The target is a bacterial STAS domain-containing protein, and the sequence shown may be just one domain of it.

Target sequence: MEKNFIMELRHGYDADFINLSGTIDYDAGTSLEELLEIVKRPKIRVDFSKVGRINSMGIAFLLRCFKKLRDDKGAEISLVGLNSMHTMLFKMTGVFLLANPEN

Its binding site is mostly helical. One stretch, from Ile54 to Arg70, offers Ile59, Ala60 and Leu63 alongside the basic Arg64, Lys67 and Arg70. Another, from Ser84 to Leu98, is rich in methionine and leucine and includes Lys91.

The starting design is a 73-residue minibinder that meets this site with three helices: MEEEEILKYLIEAILEAAEVIIELIEEAKKSPAPGNPERRKALKMAEKAFKLIKDGKFEELFELIFEELEEEE

Here is the predicted structure of the unmutated complex.
């Protein structure tokens, strides 16, 4: 069975930590929209180490969500745990215009 | 994943998100971030990939995909 998308958020001292797991597809849109309401810190760290597949709709949702976080909340977004496929996709779709890879 | 599947996957992702990608590219061009080479790298790559799809240069896009995937170790 394909892994369902899961998003977990933890509020840190000066950053919010978001752990993503599973497949990022259309079903992730609802959870990603919730980030706009529950993020409290200007620094946001998103961990992709447990993420497998990100399909075309998942990329679109990530772009829209990250753009809204930047535009509406002034968020500084860092991405960790990217594999080579994630990195290639994000380089070519413009995700790194909104967020910075770390590690 | 086979090489042709990766190419199709990227094309679908860029086309699905084209409106946002275009907005980000145009935004970045109007407001050059002083002293931010990472943002300039991000703009250059996104612009290159989008232009290759627009121009139908899929062999060049394929080569770009593989160069990026081989750099990851």

Nothing here is measured in a lab: the structures are predicted, and each effect is judged by the prediction model's score for the interface. Each variant edits the binder and is compared with the working design, the best so far.

## Variant 1: Val20Leu

Val20Leu leaves predicted binding essentially unchanged. On binder helix 1, valine rests against target Leu63 and Arg64. The longer leucine also reaches Lys67, to no evident benefit, so the working design keeps valine.

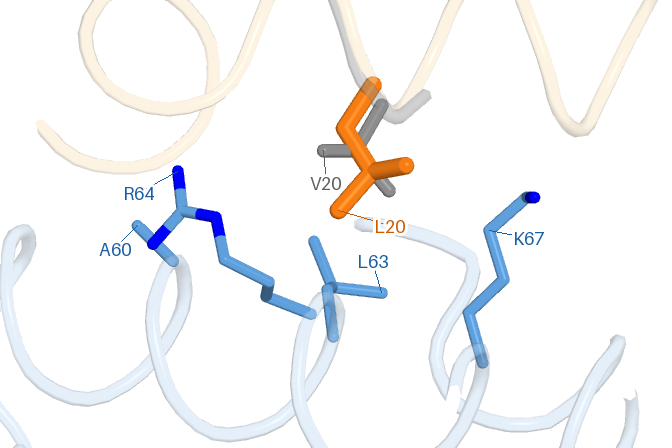
Val20Leu near target Ala60, Leu63, Arg64 and Lys67, with the old side chain gray, the new one orange and target residues blue. The close-ups each come from a single predicted structure, whose polar contacts are dashed; the discussion ignores those that don't recur across predictions.

## Variant 2: Glu72Met

Glu72Met scores about level with the working design. At the end of helix 3, glutamate touches target Ser84, while methionine extends across Thr87, Met88 and Lys91 too. Binder Tyr9 meanwhile leaves target Met85. The edit is not kept.

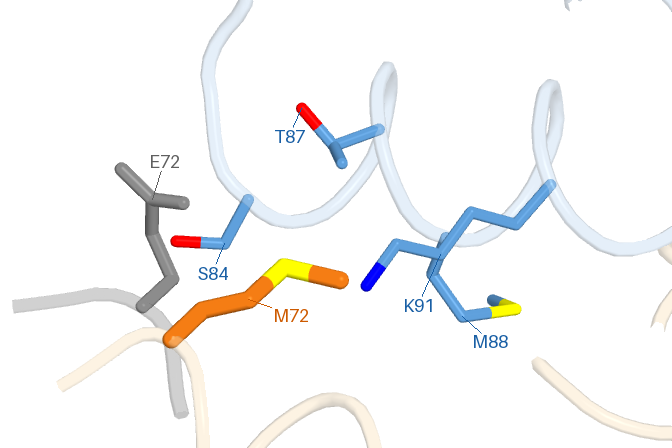
Glu72Met near target Ser84, Thr87, Met88 and Lys91.

## Variant 3: Ala49Asp

With Ala49Asp, predicted binding is greatly reduced. Both side chains sit on helix 2 against target Met92, but aspartate brings a charge to a nonpolar contact, where shedding its water is probably costly. Binder Tyr9 also loses its hydrogen bonds to the backbone of target Ile54 and Asn55, bonding to Arg53 instead. Alanine stays.

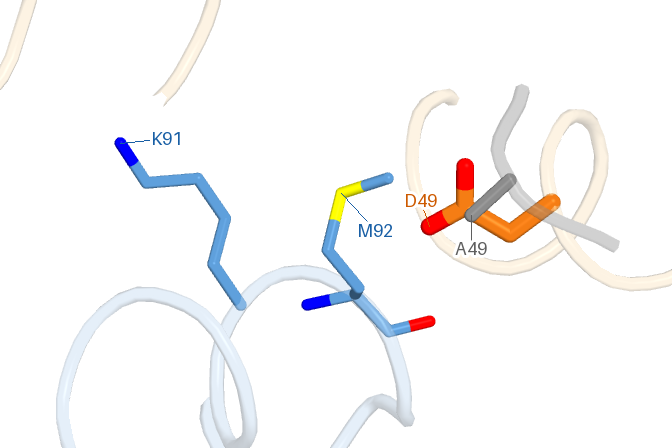
Ala49Asp near target Lys91 and Met92.

## Variant 4: Glu23Tyr

Glu23Tyr is inferior by the score and is dropped. The helix 1 glutamate only grazes target Lys67, whereas tyrosine lies against it. Along that helix, binder Tyr9, Glu16 and Val20 lose contact with target Met85, Ser56 and Leu63, respectively. The ring may disturb the helix's fit, and it removes a favorable charge near the lysine.

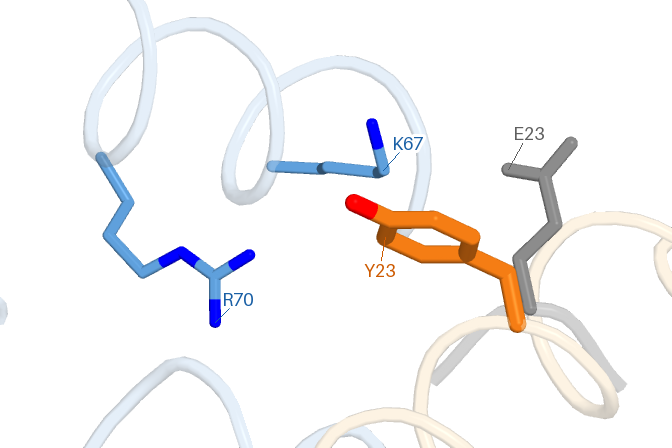
Glu23Tyr near target Lys67 and Arg70.

## Variant 5: Ile65Glu

Predicted binding is reduced by Ile65Glu. Glutamate touches target Met88 and Met92 as isoleucine does, but its charge likely suits them poorly. Further along helix 3, binder Glu68, Leu69 and Glu72 each give up packing against the target, despite some gains on helix 1. Isoleucine is retained.

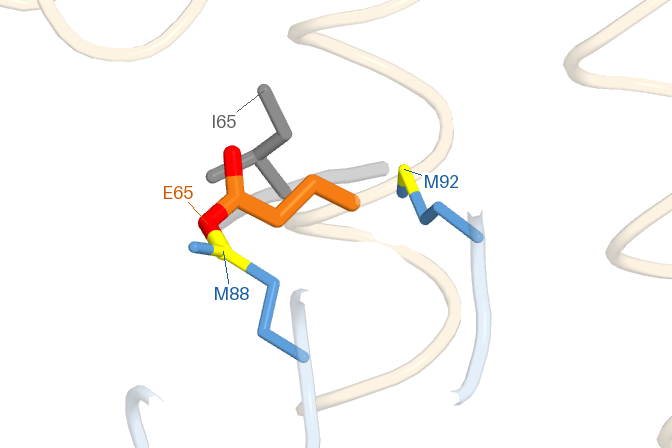
Ile65Glu near target Met88 and Met92.

## Variant 6: Glu72Asp

Glu72Asp makes no appreciable difference to predicted binding. The shorter acid keeps both the charge and the contact with target Ser84, and the working design stays as it is.

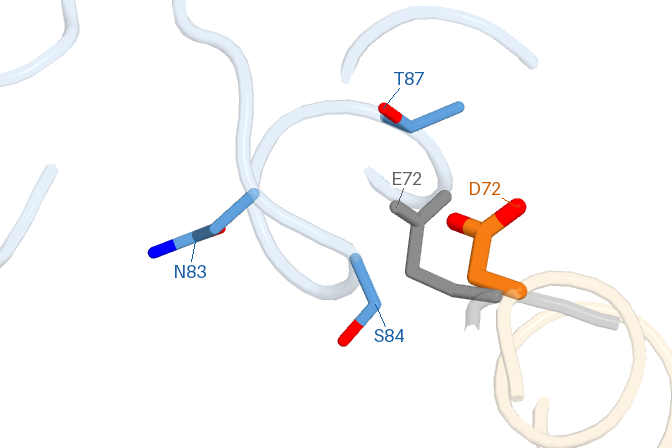
Glu72Asp near target Asn83, Ser84 and Thr87.

## Variant 7: Glu72Thr

Glu72Thr is also neutral by the score and is set aside. Threonine adds target Thr87 to the existing Ser84 contact. A negative charge seems dispensable here.

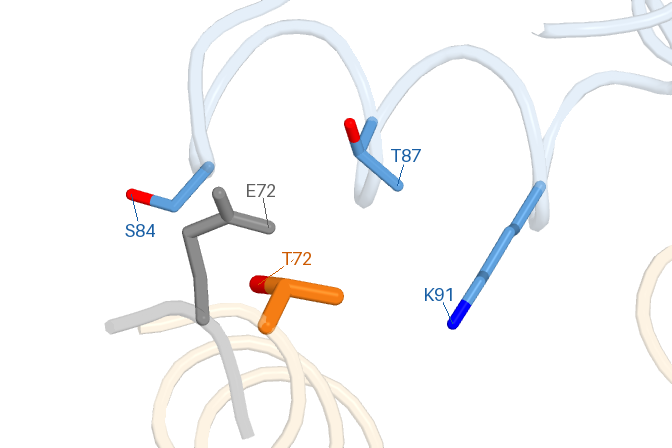
Glu72Thr near target Ser84, Thr87 and Lys91.

## Variant 8: Glu72Trp

Under Glu72Trp, predicted binding is again about unchanged. The large ring keeps target Ser84 and adds Asn83 and Thr87. Such indifference to size and charge suggests a peripheral position that contributes little. Glutamate remains.

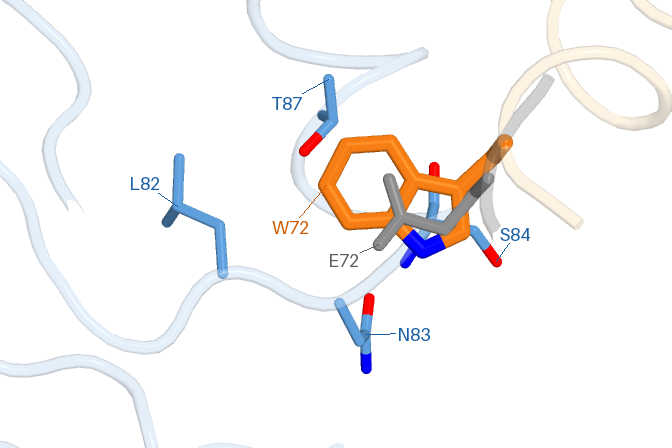
Glu72Trp near target Leu82, Asn83, Ser84 and Thr87.

## Variant 9: Tyr9Leu

Tyr9Leu is superior by the score and becomes the working design. On helix 1, tyrosine hydrogen-bonds to the backbone of target Ile54 and Asn55 and packs against those residues, Met85 and Leu89. Leucine retains only the packing with Asn55 and Leu89.

Elsewhere, binder Ile14 gains target Thr93, while binder Glu16 and Val20 lose target Ser56 and Leu63. The smaller side chain may let the helix settle better. A hydrogen bond need not be a net gain, since its partners must first give up bonds to water.

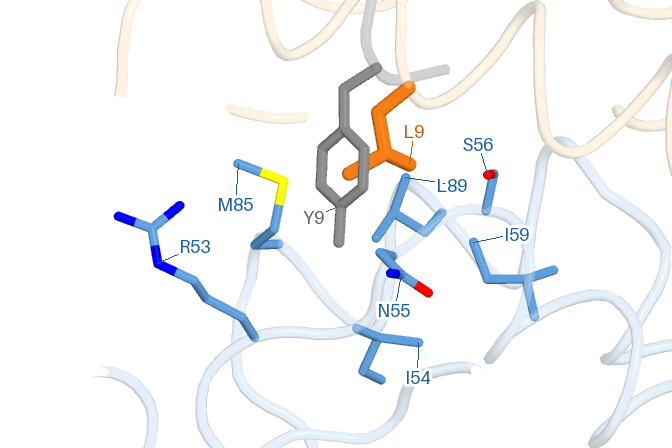
Tyr9Leu near target Arg53, Ile54, Asn55, Ser56, Ile59, Met85 and Leu89.

## Variant 10: Glu38Arg

Glu38Arg is far inferior by the score and is discarded. This helix 2 glutamate has no lasting contact with the target, and with arginine the model cannot place the binder reliably. Contacts therefore do not explain the result, though reversing the charge might disturb the binder's own structure.

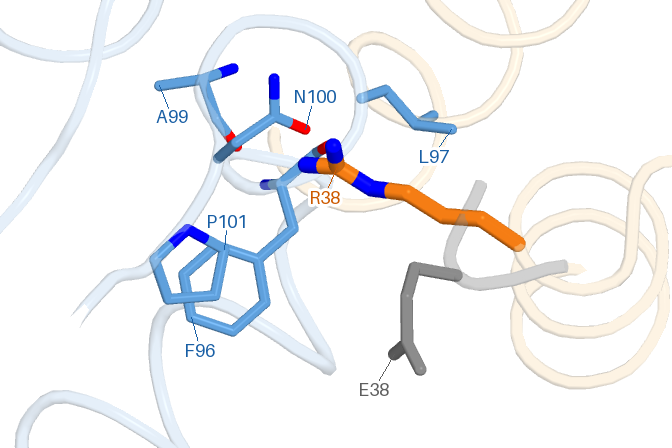
Glu38Arg, laid onto the earlier design's pose, near target Phe96, Leu97, Ala99, Asn100 and Pro101.

## Variant 11: Leu24Gln

Leu24Gln sharply reduces predicted binding. The helix 1 leucine lies against target Lys67 and Leu98. Glutamine keeps Leu98, trades Lys67 for Leu97 and hydrogen-bonds to Arg70. That bond apparently cannot repay the cost of putting a polar amide against leucines, so Leu24 stays.

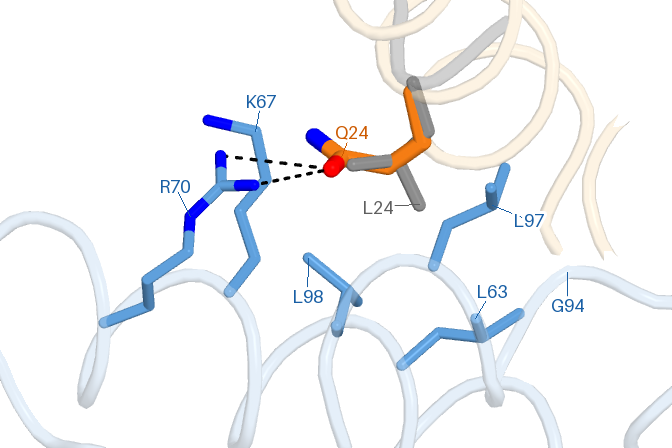
Leu24Gln near target Leu63, Lys67, Arg70, Gly94, Leu97 and Leu98.

## Variant 12: Glu16Ser

Glu16Ser leaves the score about where it was. On helix 1, glutamate's packing against target Met57 gives way to a backbone hydrogen bond with target Arg64, and binder Leu24 picks up target Leu97. The long acidic side chain seems unnecessary, but the edit is not carried forward.

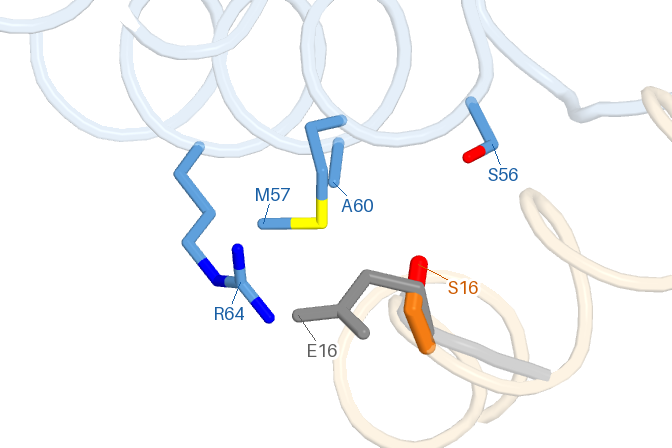
Glu16Ser near target Ser56, Met57, Ala60 and Arg64.

## Variant 13: Leu24Ile

For Leu24Ile, predicted binding holds steady. Isoleucine preserves the contacts with target Lys67 and Leu98 and adds Leu97, amid mixed gains and losses elsewhere. Set beside the glutamine variant, this suggests that nonpolar character matters more here than branching. The working design keeps leucine.

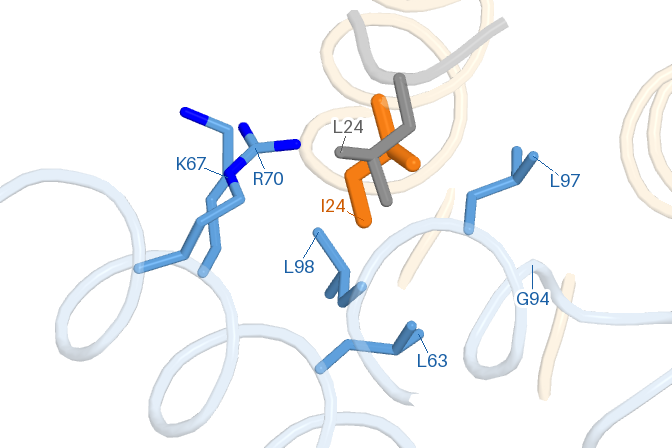
Leu24Ile near target Leu63, Lys67, Arg70, Gly94, Leu97 and Leu98.

## Variant 14: Leu10Val

Predicted binding is improved by Leu10Val, which joins Tyr9Leu in the working design. In the Leu9 background, Leu10 on helix 1 touches target Met92. Valine touches both Met88 and Met92, although binder Ile65 loses Met92. The shorter side chain may nest more comfortably against these flexible methionines.

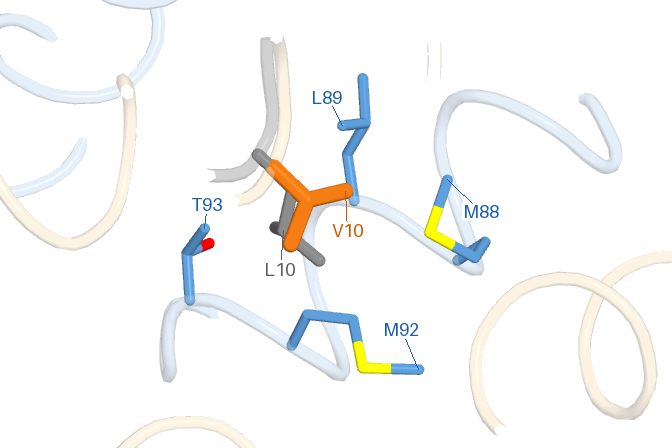
Leu10Val near target Met88, Leu89, Met92 and Thr93.

## Variant 15: Ala13Thr

Ala13Thr proves inferior by the score. The helix 1 alanine fits against target Ser56 and Ile59, and threonine also reaches Thr93. However, binder Ile14 loses that same Thr93, and binder Leu69 loses target Ser84. The space probably suits neither the extra bulk nor the hydroxyl, and alanine is kept.

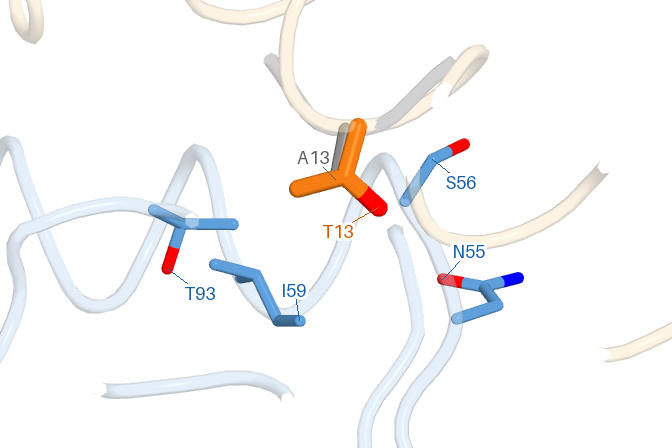
Ala13Thr near target Asn55, Ser56, Ile59 and Thr93.

## Variant 16: Lys54Met

Lys54Met has no clear effect on predicted binding. Neither side chain at this helix 2 position makes a persistent contact with the target, which fits the result. Lysine stays.

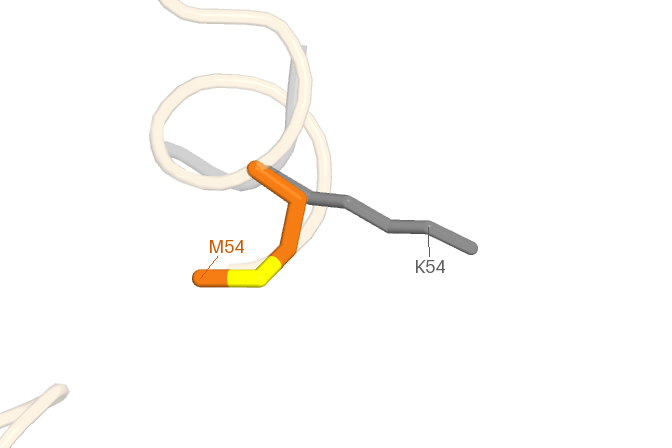
Lys54Met, with no target residue close enough to be drawn.

## Variant 17: Glu27Asp

With Glu27Asp, predicted binding is effectively unchanged. Both acids form a salt bridge from helix 1 to target Arg70, which seems to accept either length. The edit is not adopted.

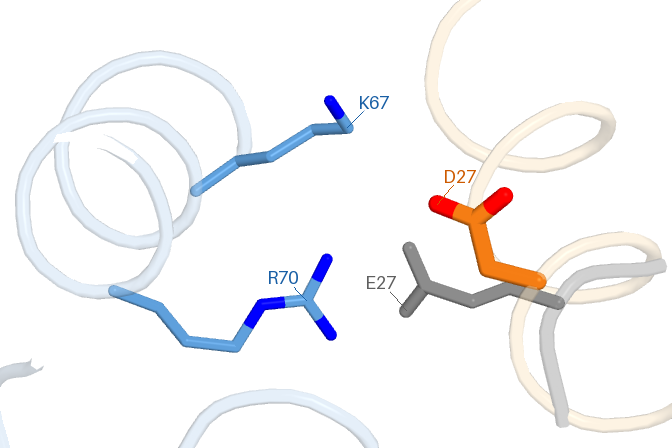
Glu27Asp near target Lys67 and Arg70.

## What the target wants

The best design overall carries Tyr9Leu + Leu10Val. It is far superior to the start by the score, and its interface is predicted with confidence.

Final sequence: MEEEEILKLVIEAILEAAEVIIELIEEAKKSPAPGNPERRKALKMAEKAFKLIKDGKFEELFELIFEELEEEE

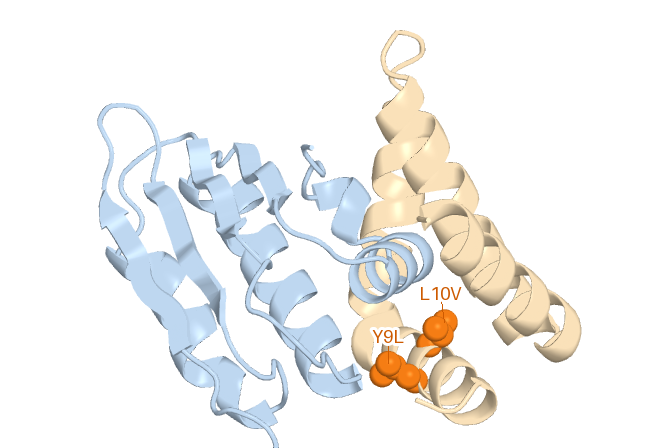
The final complex, with the target pale blue, the binder pale orange and the side chains that differ from the start shown as orange spheres.

The predictions favor a closely fitted nonpolar center. On helix 1, they prefer leucine at binder position 9, against target Asn55 and Leu89, and valine at 10, against Met88 and Met92. Position 13 favors alanine over threonine, and position 24 takes leucine or isoleucine beside target Leu98. From the other helices, binder Ala49 and Ile65 cover target Met92 and Met88. Binder Ile21, Ala42, Met45, Leu64 and Leu69 add modelled packing, though no variant tests them.

Around this center, binder Glu23, Glu27 and Glu68 form modelled salt bridges with target Lys67, Arg70 and Lys91, respectively, and aspartate serves equally well at 27. Binder positions 16, 20 and 54 tolerate the edits tried, and 72 accepts widely different side chains.

The predictions argue against acids at binder positions 49 and 65, glutamine at 24, tyrosine at 23 and arginine at 38. Against this target they favor matching size and polarity to the surface over simply adding contacts or hydrogen bonds.